# Reading a minibinder interface on an IS200-like transposase domain

An arginine projects from a target helix in the middle of this binding site, offering a long flank to pack against and a charged tip for hydrogen bonds and salt bridges. It belongs to a bacterial transposase IS200-like domain-containing protein, paired here with an 88-residue minibinder. Every structure and every effect on binding below is computed rather than measured.

Target sequence: MDKFNNKYRIASARAYFWDYGWNAAYFVTICTQDRINWFGKVLDGKMVLSDIGEIAHKCWAEIPQHFPFVKLGAFVVMPNHVHGIVIIDKTETDLNVEAQNIAVVREQTQKFAPPSPTETQTQNKFGPQSQNLASIIRGFKIGVTKNARLLHANFAWQPRYHDHIIRDERAYHNISEYIIQNPVKWSEDKFYMS

Starting binder: QDSSSRSLEVLFDLRGVSAEALIFYALAGAFNTLLERAPRFSRVRLELTAPESIIEPLRDEVEKEDYALIRVGENDFVVVRASQAAEE

Modelled complex:
Amino acid sequence: MDKFNNKYRIASARAYFWDYGWNAAYFVTICTQDRINWFGKVLDGKMVLSDIGEIAHKCWAEIPQHFPFVKLGAFVVMPNHVHGIVIIDKTETDLNVEAQNIAVVREQTQKFAPPSPTETQTQNKFGPQSQNLASIIRGFKIGVTKNARLLHANFAWQPRYHDHIIRDERAYHNISEYIIQNPVKWSEDKFYMS
Amino acid sequence: QDSSSRSLEVLFDLRGVSAEALIFYALAGAFNTLLERAPRFSRVRLELTAPESIIEPLRDEVEKEDYALIRVGENDFVVVRASQAAEE
Repeated sequence: MDKFNNKYRIASARAYFWDYGWNAAYFVTICTQDRINWFGKVLDGKMVLSDIGEIAHKCWAEIPQHFPFVKLGAFVVMPNHVHGIVIIDKTETDLNVEAQNIAVVREQTQKFAPPSPTETQTQNKFGPQSQNLASIIRGFKIGVTKNARLLHANFAWQPRYHDHIIRDERAYHNISEYIIQNPVKWSEDKFYMS
Repeated sequence: QDSSSRSLEVLFDLRGVSAEALIFYALAGAFNTLLERAPRFSRVRLELTAPESIIEPLRDEVEKEDYALIRVGENDFVVVRASQAAEE
């Protein structure tokens, strides 16, 4: 495996960068800390959501209300993880929307010597930079955590998340079917916990 | 010899944000911007001005990345690397 990956690993511009603010469909998986079944259980191939599971489902469904350029594909709340398709579909209007809040970014260069008394400030607006997959998912996780901890103080997510860029219509269909069938196949799932 | 040591400060004013859910996504965006830029700097600092009830939900996400969320005033918070925390 490593020999194959090393042989075909190519240093190209496309291989080293992807802008997760670009228009695309993204398959996302977000797991609870320690795979604890916070969100409920599967009975007879159907997901039965707990109160915390209902919170996760609601917060996911509400993502487009906070990002008008986001559309949702299939998604499922499983006992210890969420799978979903997030579609970023920005239009010219979305790219021109100005943020209401202002962030100021200052870059300061300090040498080995003591800092100069004079500092240079640069002011930039933080609009479009926060409109990427990472910001969408972290905001979702924060919203779920706040509300879930009103019910159970120990709720926690696993750090970060997994993502996969869906590159064609066949992959989109296959991933959508995987998400839809996940409750039926829970006992065989790699995230399964009894 | 370290001939250059770069600091990053990000100031984020939440006073204009009217919807609570928008606040969480704005906080996520601010922190993610800090994370994306951080490798280019030896020191980083994100300044947040808002009530504690607004900022505190961010704490778990910050600490999971080995950063610290520190209250420095009544409505003033900073996010820094955990290694920088003692300096605040």

That arginine is Arg138. In the starting model, the binder's first helix meets it with Ala28, Phe31 and Asn32, and the second helix with Glu61 and Glu65. Separately, the binder's first strand and the loop before it pair with the target backbone between Ile102 and Gln110. Edits always name binder residues, and each mutant is built on the running best and compared with it.

## 1. p.Glu36Asn

Glu36, on the first helix, hydrogen-bonds to target Asn132. Relative to the running best, p.Glu36Asn weakens the predicted association with the target.

The mutant cannot be placed reliably, so its contacts are unknown. Asparagine is shorter and uncharged, and it may fail to reach the same partner.

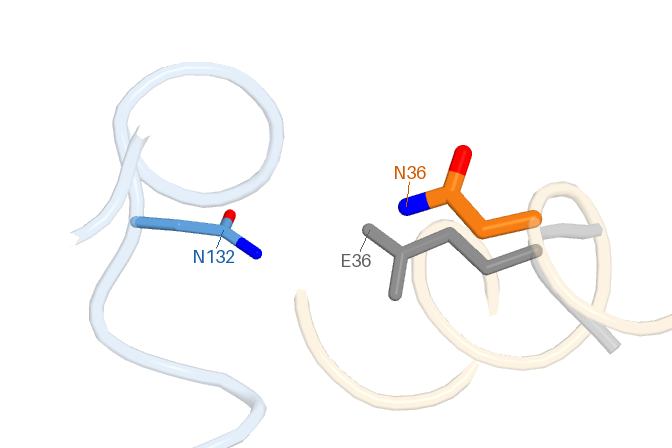
The p.Glu36Asn mutant is laid onto the earlier pose beside target Asn132, with the old side chain gray, the new one orange and the target blue. Here and below, any dashes link polar atoms that lie close in one sampled model; some don't hold up in repeat predictions, and the text doesn't count them.

## 2. p.Asp13Met + p.Glu61Val

Asp13, on the first strand, bonds backbone to backbone with target Ile102. Glu61, on the second helix, lies against target Arg138, Lys141 and Ile142 and forms salt bridges with the arginine and lysine. Introduce this pair and what you get is a decline in predicted binding.

No trustworthy arrangement emerges. Valine cannot form salt bridges and suits helices poorly, which makes it the likelier cause, but neither edit is tested alone.

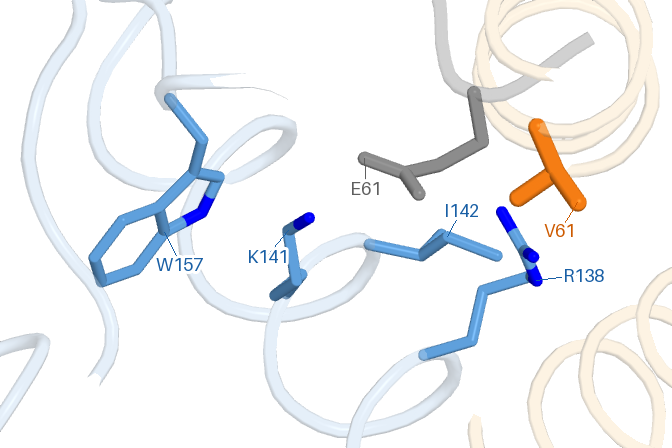
The p.Glu61Val edit is overlaid on the earlier pose with target Arg138, Lys141, Ile142 and Trp157.

## 3. p.Asn32Asp

Asn32, on the first helix, hydrogen-bonds to target Ser135, Arg138 and the backbone of Ala134. Introduced into this binder, p.Asn32Asp is a predicted setback for binding.

The binder's position becomes uncertain. An acid near an arginine sounds attractive, but asparagine's amide can donate hydrogen bonds, whereas aspartate's carboxylate only accepts them. The target backbone probably needs that donor.

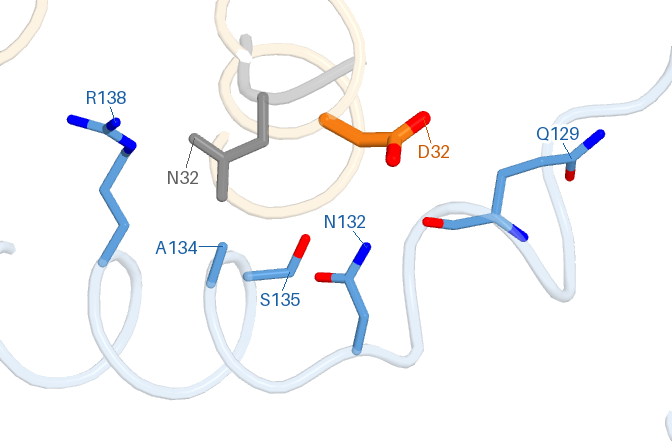
The p.Asn32Asp edit is superimposed on the earlier pose among target Gln129, Asn132, Ala134, Ser135 and Arg138.

## 4. p.Glu36Pro + p.Glu65Arg

Glu36 bonds to target Asn132, while Glu65, on the second helix, forms salt bridges with target Arg138 and Arg160. Following these edits, the binder is expected to bind the target less tightly.

The modelled complex is too uncertain to yield contacts. Proline may distort the first helix, and arginine may be repelled by its basic neighbours. Either could account for the loss.

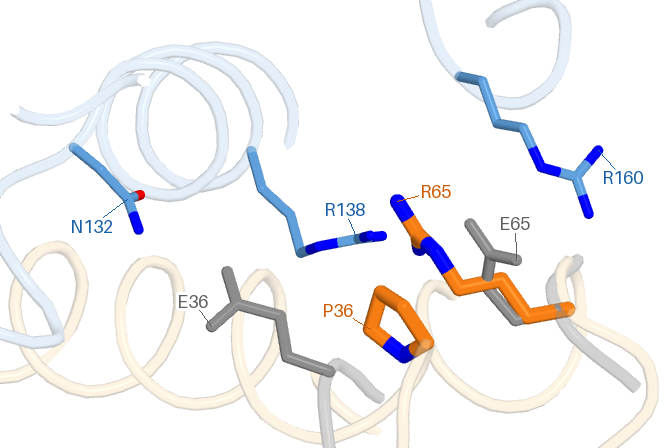
The p.Glu36Pro + p.Glu65Arg mutant is laid onto the earlier pose with target Asn132, Arg138 and Arg160.

## 5. p.Ser3Glu + p.Tyr25Thr

Ser3, in the opening loop, has no lasting target contact. Tyr25, on the first helix, nestles among target His66, Phe67, Ile136, Gly139 and Phe140. In this mutant, the modelled bond with the target is weaker than in the running best.

There is no dependable placement to inspect. Threonine is probably too small to cover this largely hydrophobic patch, although a contribution from p.Ser3Glu cannot be excluded.

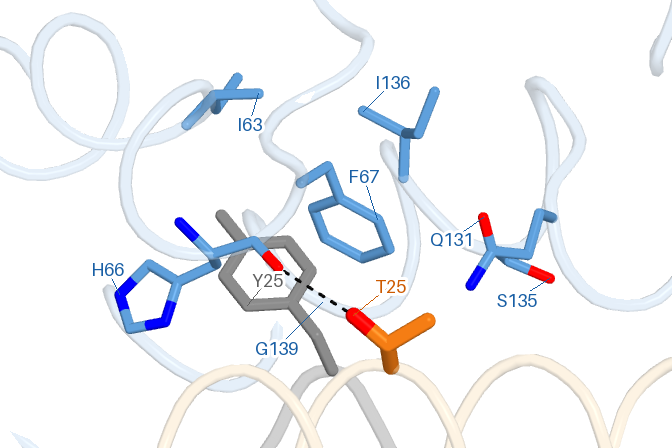
The p.Tyr25Thr edit is shown with target Ile63, His66, Phe67, Gln131, Ser135, Ile136 and Gly139.

## 6. p.Phe41Tyr

Phe41 sits in a binder loop and rests against target Glu107. Relative to the running best, p.Phe41Tyr leaves the predicted association essentially unaltered.

Tyrosine keeps the same contact, and its hydroxyl appears to add nothing useful. The starting design remains the running best.

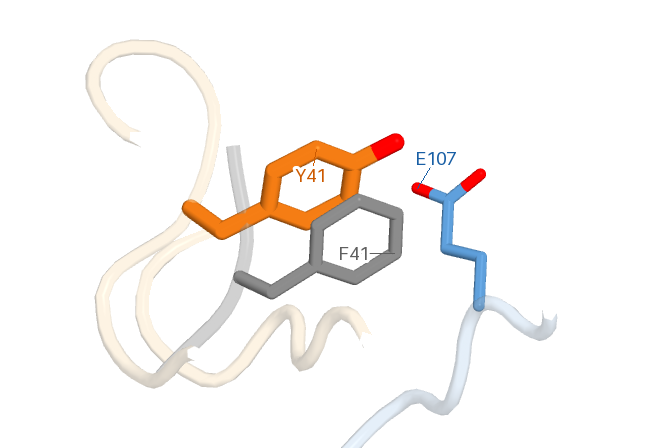
The p.Phe41Tyr edit is shown beside target Glu107.

## 7. p.Leu11Ser + p.Ala19Asp

Leu11, on the first strand, pairs its backbone with target Val104 and leans against Val104 and Arg106. Ala19, in a loop, has no regular target partner. Introduce these edits and what you get is a large improvement in predicted binding. Both are carried forward.

Neither new residue holds a steady contact. The strand also loses the salt bridge from Glu9 to target Arg106 and the backbone bond from Asp13 to target Ile102. These losses do not explain the gain, and neither edit can be credited alone.

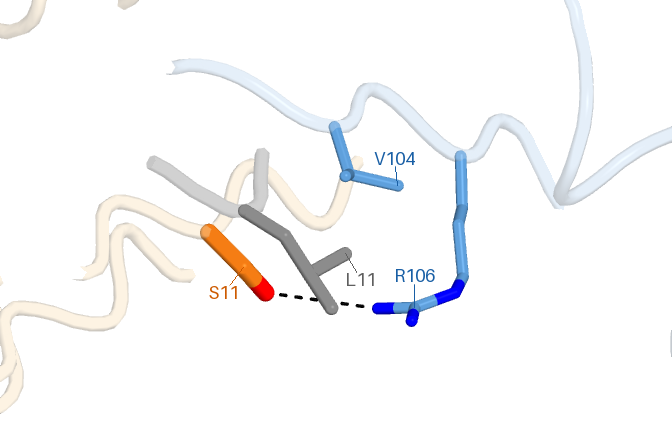
The p.Leu11Ser edit is shown with target Val104 and Arg106.

## 8. p.Tyr25Phe

In the running best, Tyr25 touches target His66, Phe67, Ile136 and Gly139. Introduced into this binder, p.Tyr25Phe is a setback for computed binding.

The pose shifts, and phenylalanine keeps those neighbours while adding target Phe126 and Phe140. More neighbours need not mean a better fit. Together with the threonine mutant, this suggests that both ring and hydroxyl matter, though the contacts reveal no specific job for the hydroxyl.

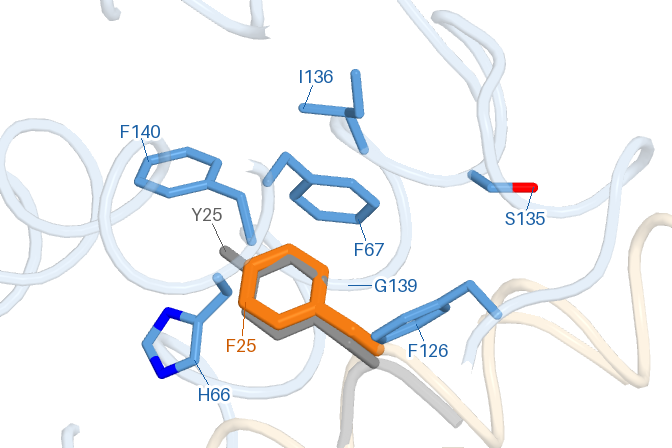
The p.Tyr25Phe edit is shown among target His66, Phe67, Phe126, Ser135, Ile136, Gly139 and Phe140.

## 9. p.Ser4Gln + p.Ser11Glu

Neither Ser4, in the opening loop, nor Ser11, on the first strand, consistently touches the target. Following these edits, the binder is predicted to bind far less tightly.

Gln4 grazes target Lys111, and Glu11 restores the backbone bond to target Val104. As with Leu11, that bond accompanies the poorer design, so strand pairing here may compete with the best seating of the helices. Both comparisons involve paired edits, which keeps this inference tentative.

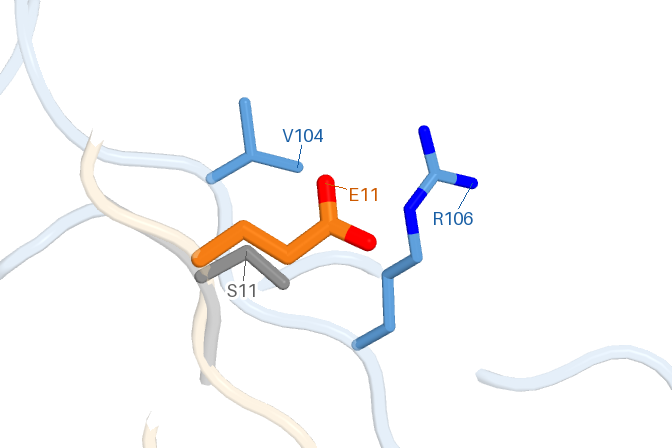
The p.Ser11Glu edit is shown with target Val104 and Arg106.

## 10. p.Lys64Glu

Lys64, on the second helix, hydrogen-bonds to the backbone of target Trp157, rests on target Pro159 and bonds through its own backbone to target Arg160. In the p.Lys64Glu mutant, the predicted bond with the target is far stronger than in the running best. The edit is kept.

The binder resettles, and Glu64 forms salt bridges with target Arg138 and Lys141, lies against Pro159 and Arg160, and bonds to the Arg160 backbone. Binder Glu61 also gains a hydrogen bond from its backbone to Arg138. Reversing the charge probably replaces repulsion with attraction in this basic region.

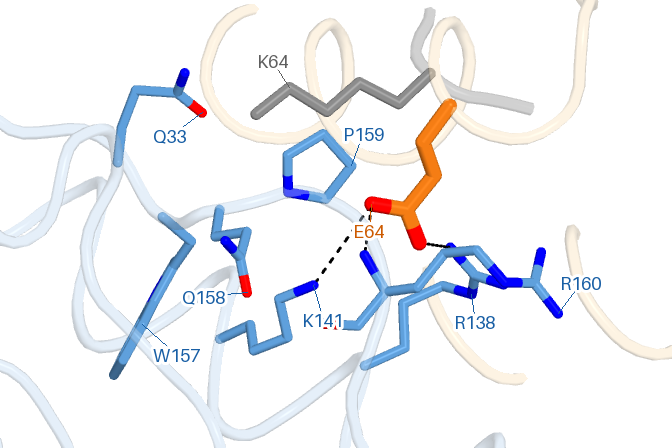
The p.Lys64Glu edit is shown with target Gln33, Arg138, Lys141, Trp157, Gln158, Pro159 and Arg160.

## 11. p.Phe31Arg

Phe31, on the first helix, lies against target Arg138. Introduce p.Phe31Arg and what you get is a steep decline in predicted binding.

No convincing docked arrangement remains. The edit likely costs twice, removing an aromatic surface from Arg138 and placing a like charge beside it.

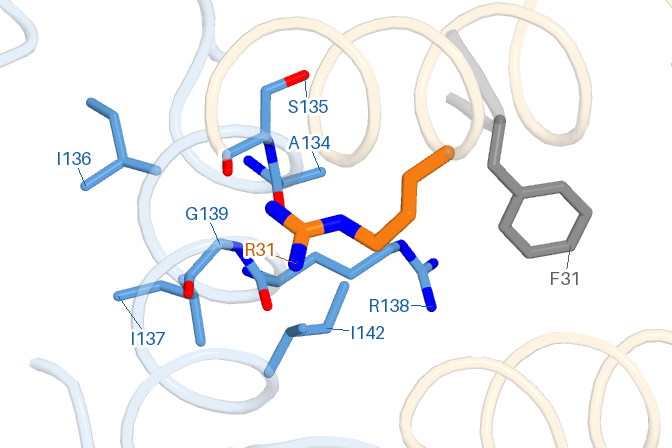
The p.Phe31Arg edit is overlaid on the earlier pose with target Ala134 through Gly139 and Ile142.

## 12. p.Ala21Met

Ala21, early in the first helix, only brushes target His66. Introduced into this binder, p.Ala21Met is an improvement for predicted binding, and it joins the running best.

With a shift in pose, methionine settles against target His66 and Gly143. Glycine leaves room on a helix surface, and a long, flexible side chain plausibly fills space that alanine cannot reach.

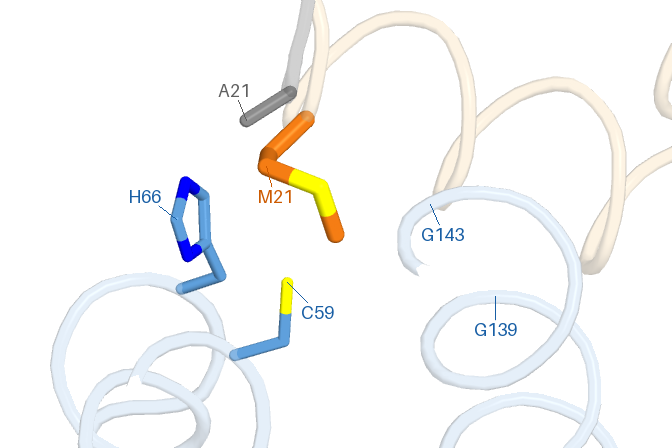
The p.Ala21Met edit is shown with target Cys59, His66, Gly139 and Gly143.

## 13. p.Glu64Asp

Glu64 forms salt bridges with target Arg138 and Lys141 and also contacts Pro159 and Arg160. Following p.Glu64Asp, the binder is expected to bind about as tightly as the running best, so Glu64 stays.

In a shifted pose, aspartate still touches Pro159 and bonds through its backbone to Arg160. The salt bridges disappear, as does the backbone bond from binder Glu61 to Arg138. The earlier gain at position 64 therefore probably owes more to exchanging a positive charge for a negative one than to particular bridges.

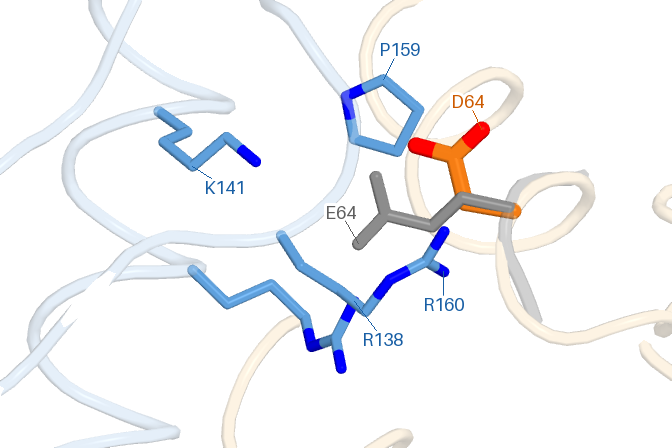
The p.Glu64Asp edit is shown with target Arg138, Lys141, Pro159 and Arg160.

## 14. p.Phe24His

Phe24, on the first helix, covers target Ile142, Gly143 and Lys146. In the p.Phe24His mutant, the computed bond with the target is weaker than in the running best.

Histidine keeps these partners, but the binder moves. Its Glu65 gains a salt bridge with target Arg160, while its Met21 loses contact with target Gly143. The smaller, more polar ring is probably a poorer match for this mostly nonpolar surface.

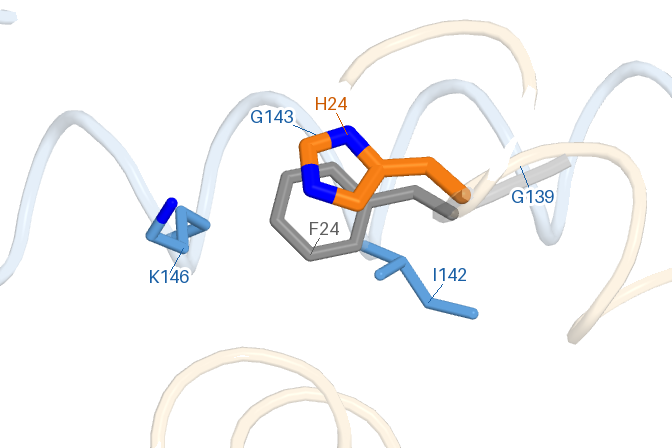
The p.Phe24His edit is shown with target Gly139, Ile142, Gly143 and Lys146.

## 15. p.Thr33Leu

Thr33, on the first helix, touches target Phe126 and hydrogen-bonds to target Ser130. Relative to the running best, p.Thr33Leu makes no appreciable difference to the predicted association, and it is not kept.

The pose shifts, leucine merely skims target Asn124 and Gln129, and binder Tyr25 loses contact with target Phe140. Threonine's interactions thus appear dispensable.

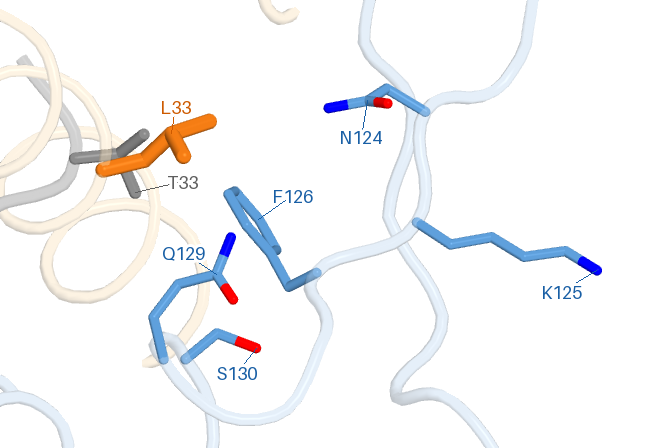
The p.Thr33Leu edit is shown with target Asn124, Lys125, Phe126, Gln129 and Ser130.

## The resulting design and what the target wants

The overall best carries p.Leu11Ser + p.Ala19Asp + p.Ala21Met + p.Lys64Glu. Its interface is modelled with confidence, and its predicted binding is far better than that of the start.

Final binder: QDSSSRSLEVSFDLRGVSDEMLIFYALAGAFNTLLERAPRFSRVRLELTAPESIIEPLRDEVEEEDYALIRVGENDFVVVRASQAAEE

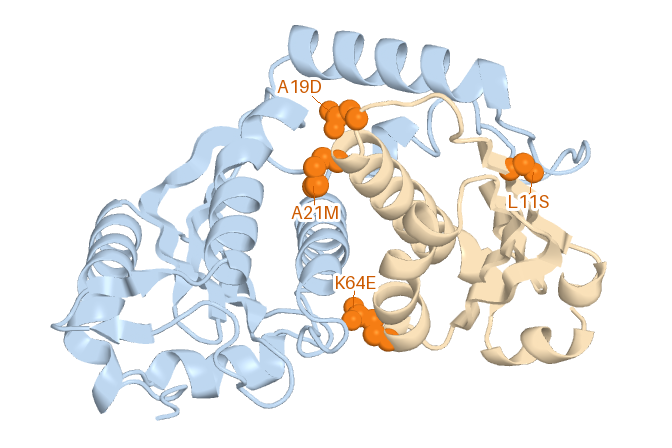
The whole final complex shows the target in pale blue and the binder in pale orange, with side chains that differ from the start as orange spheres.

The predictions favor an interface carried by the binder's helices. On the first, they favor a long nonpolar side chain at 21, phenylalanine at 24 and tyrosine at 25, covering the target surface around His66, Gly139 and Gly143. Further along, they favor Phe31 and the amide of Asn32 against target Arg138, with Glu36 reaching target Asn132.

On the second helix, they favor acids facing target Arg138, Lys141 and Arg160. Glutamate or aspartate serves at 64, while the case for Glu61 and Glu65 rests on contacts and paired edits. Ser11 and Asp19 are supported only together, and the starting strand contacts need not all be preserved. Positions 33 and 41 tolerate the substitutions tried.

The changes to avoid, according to the predictions, are positive charges near target Arg138, aspartate at 32, asparagine at 36, histidine at 24, and any trimming of Tyr25, even of its hydroxyl alone.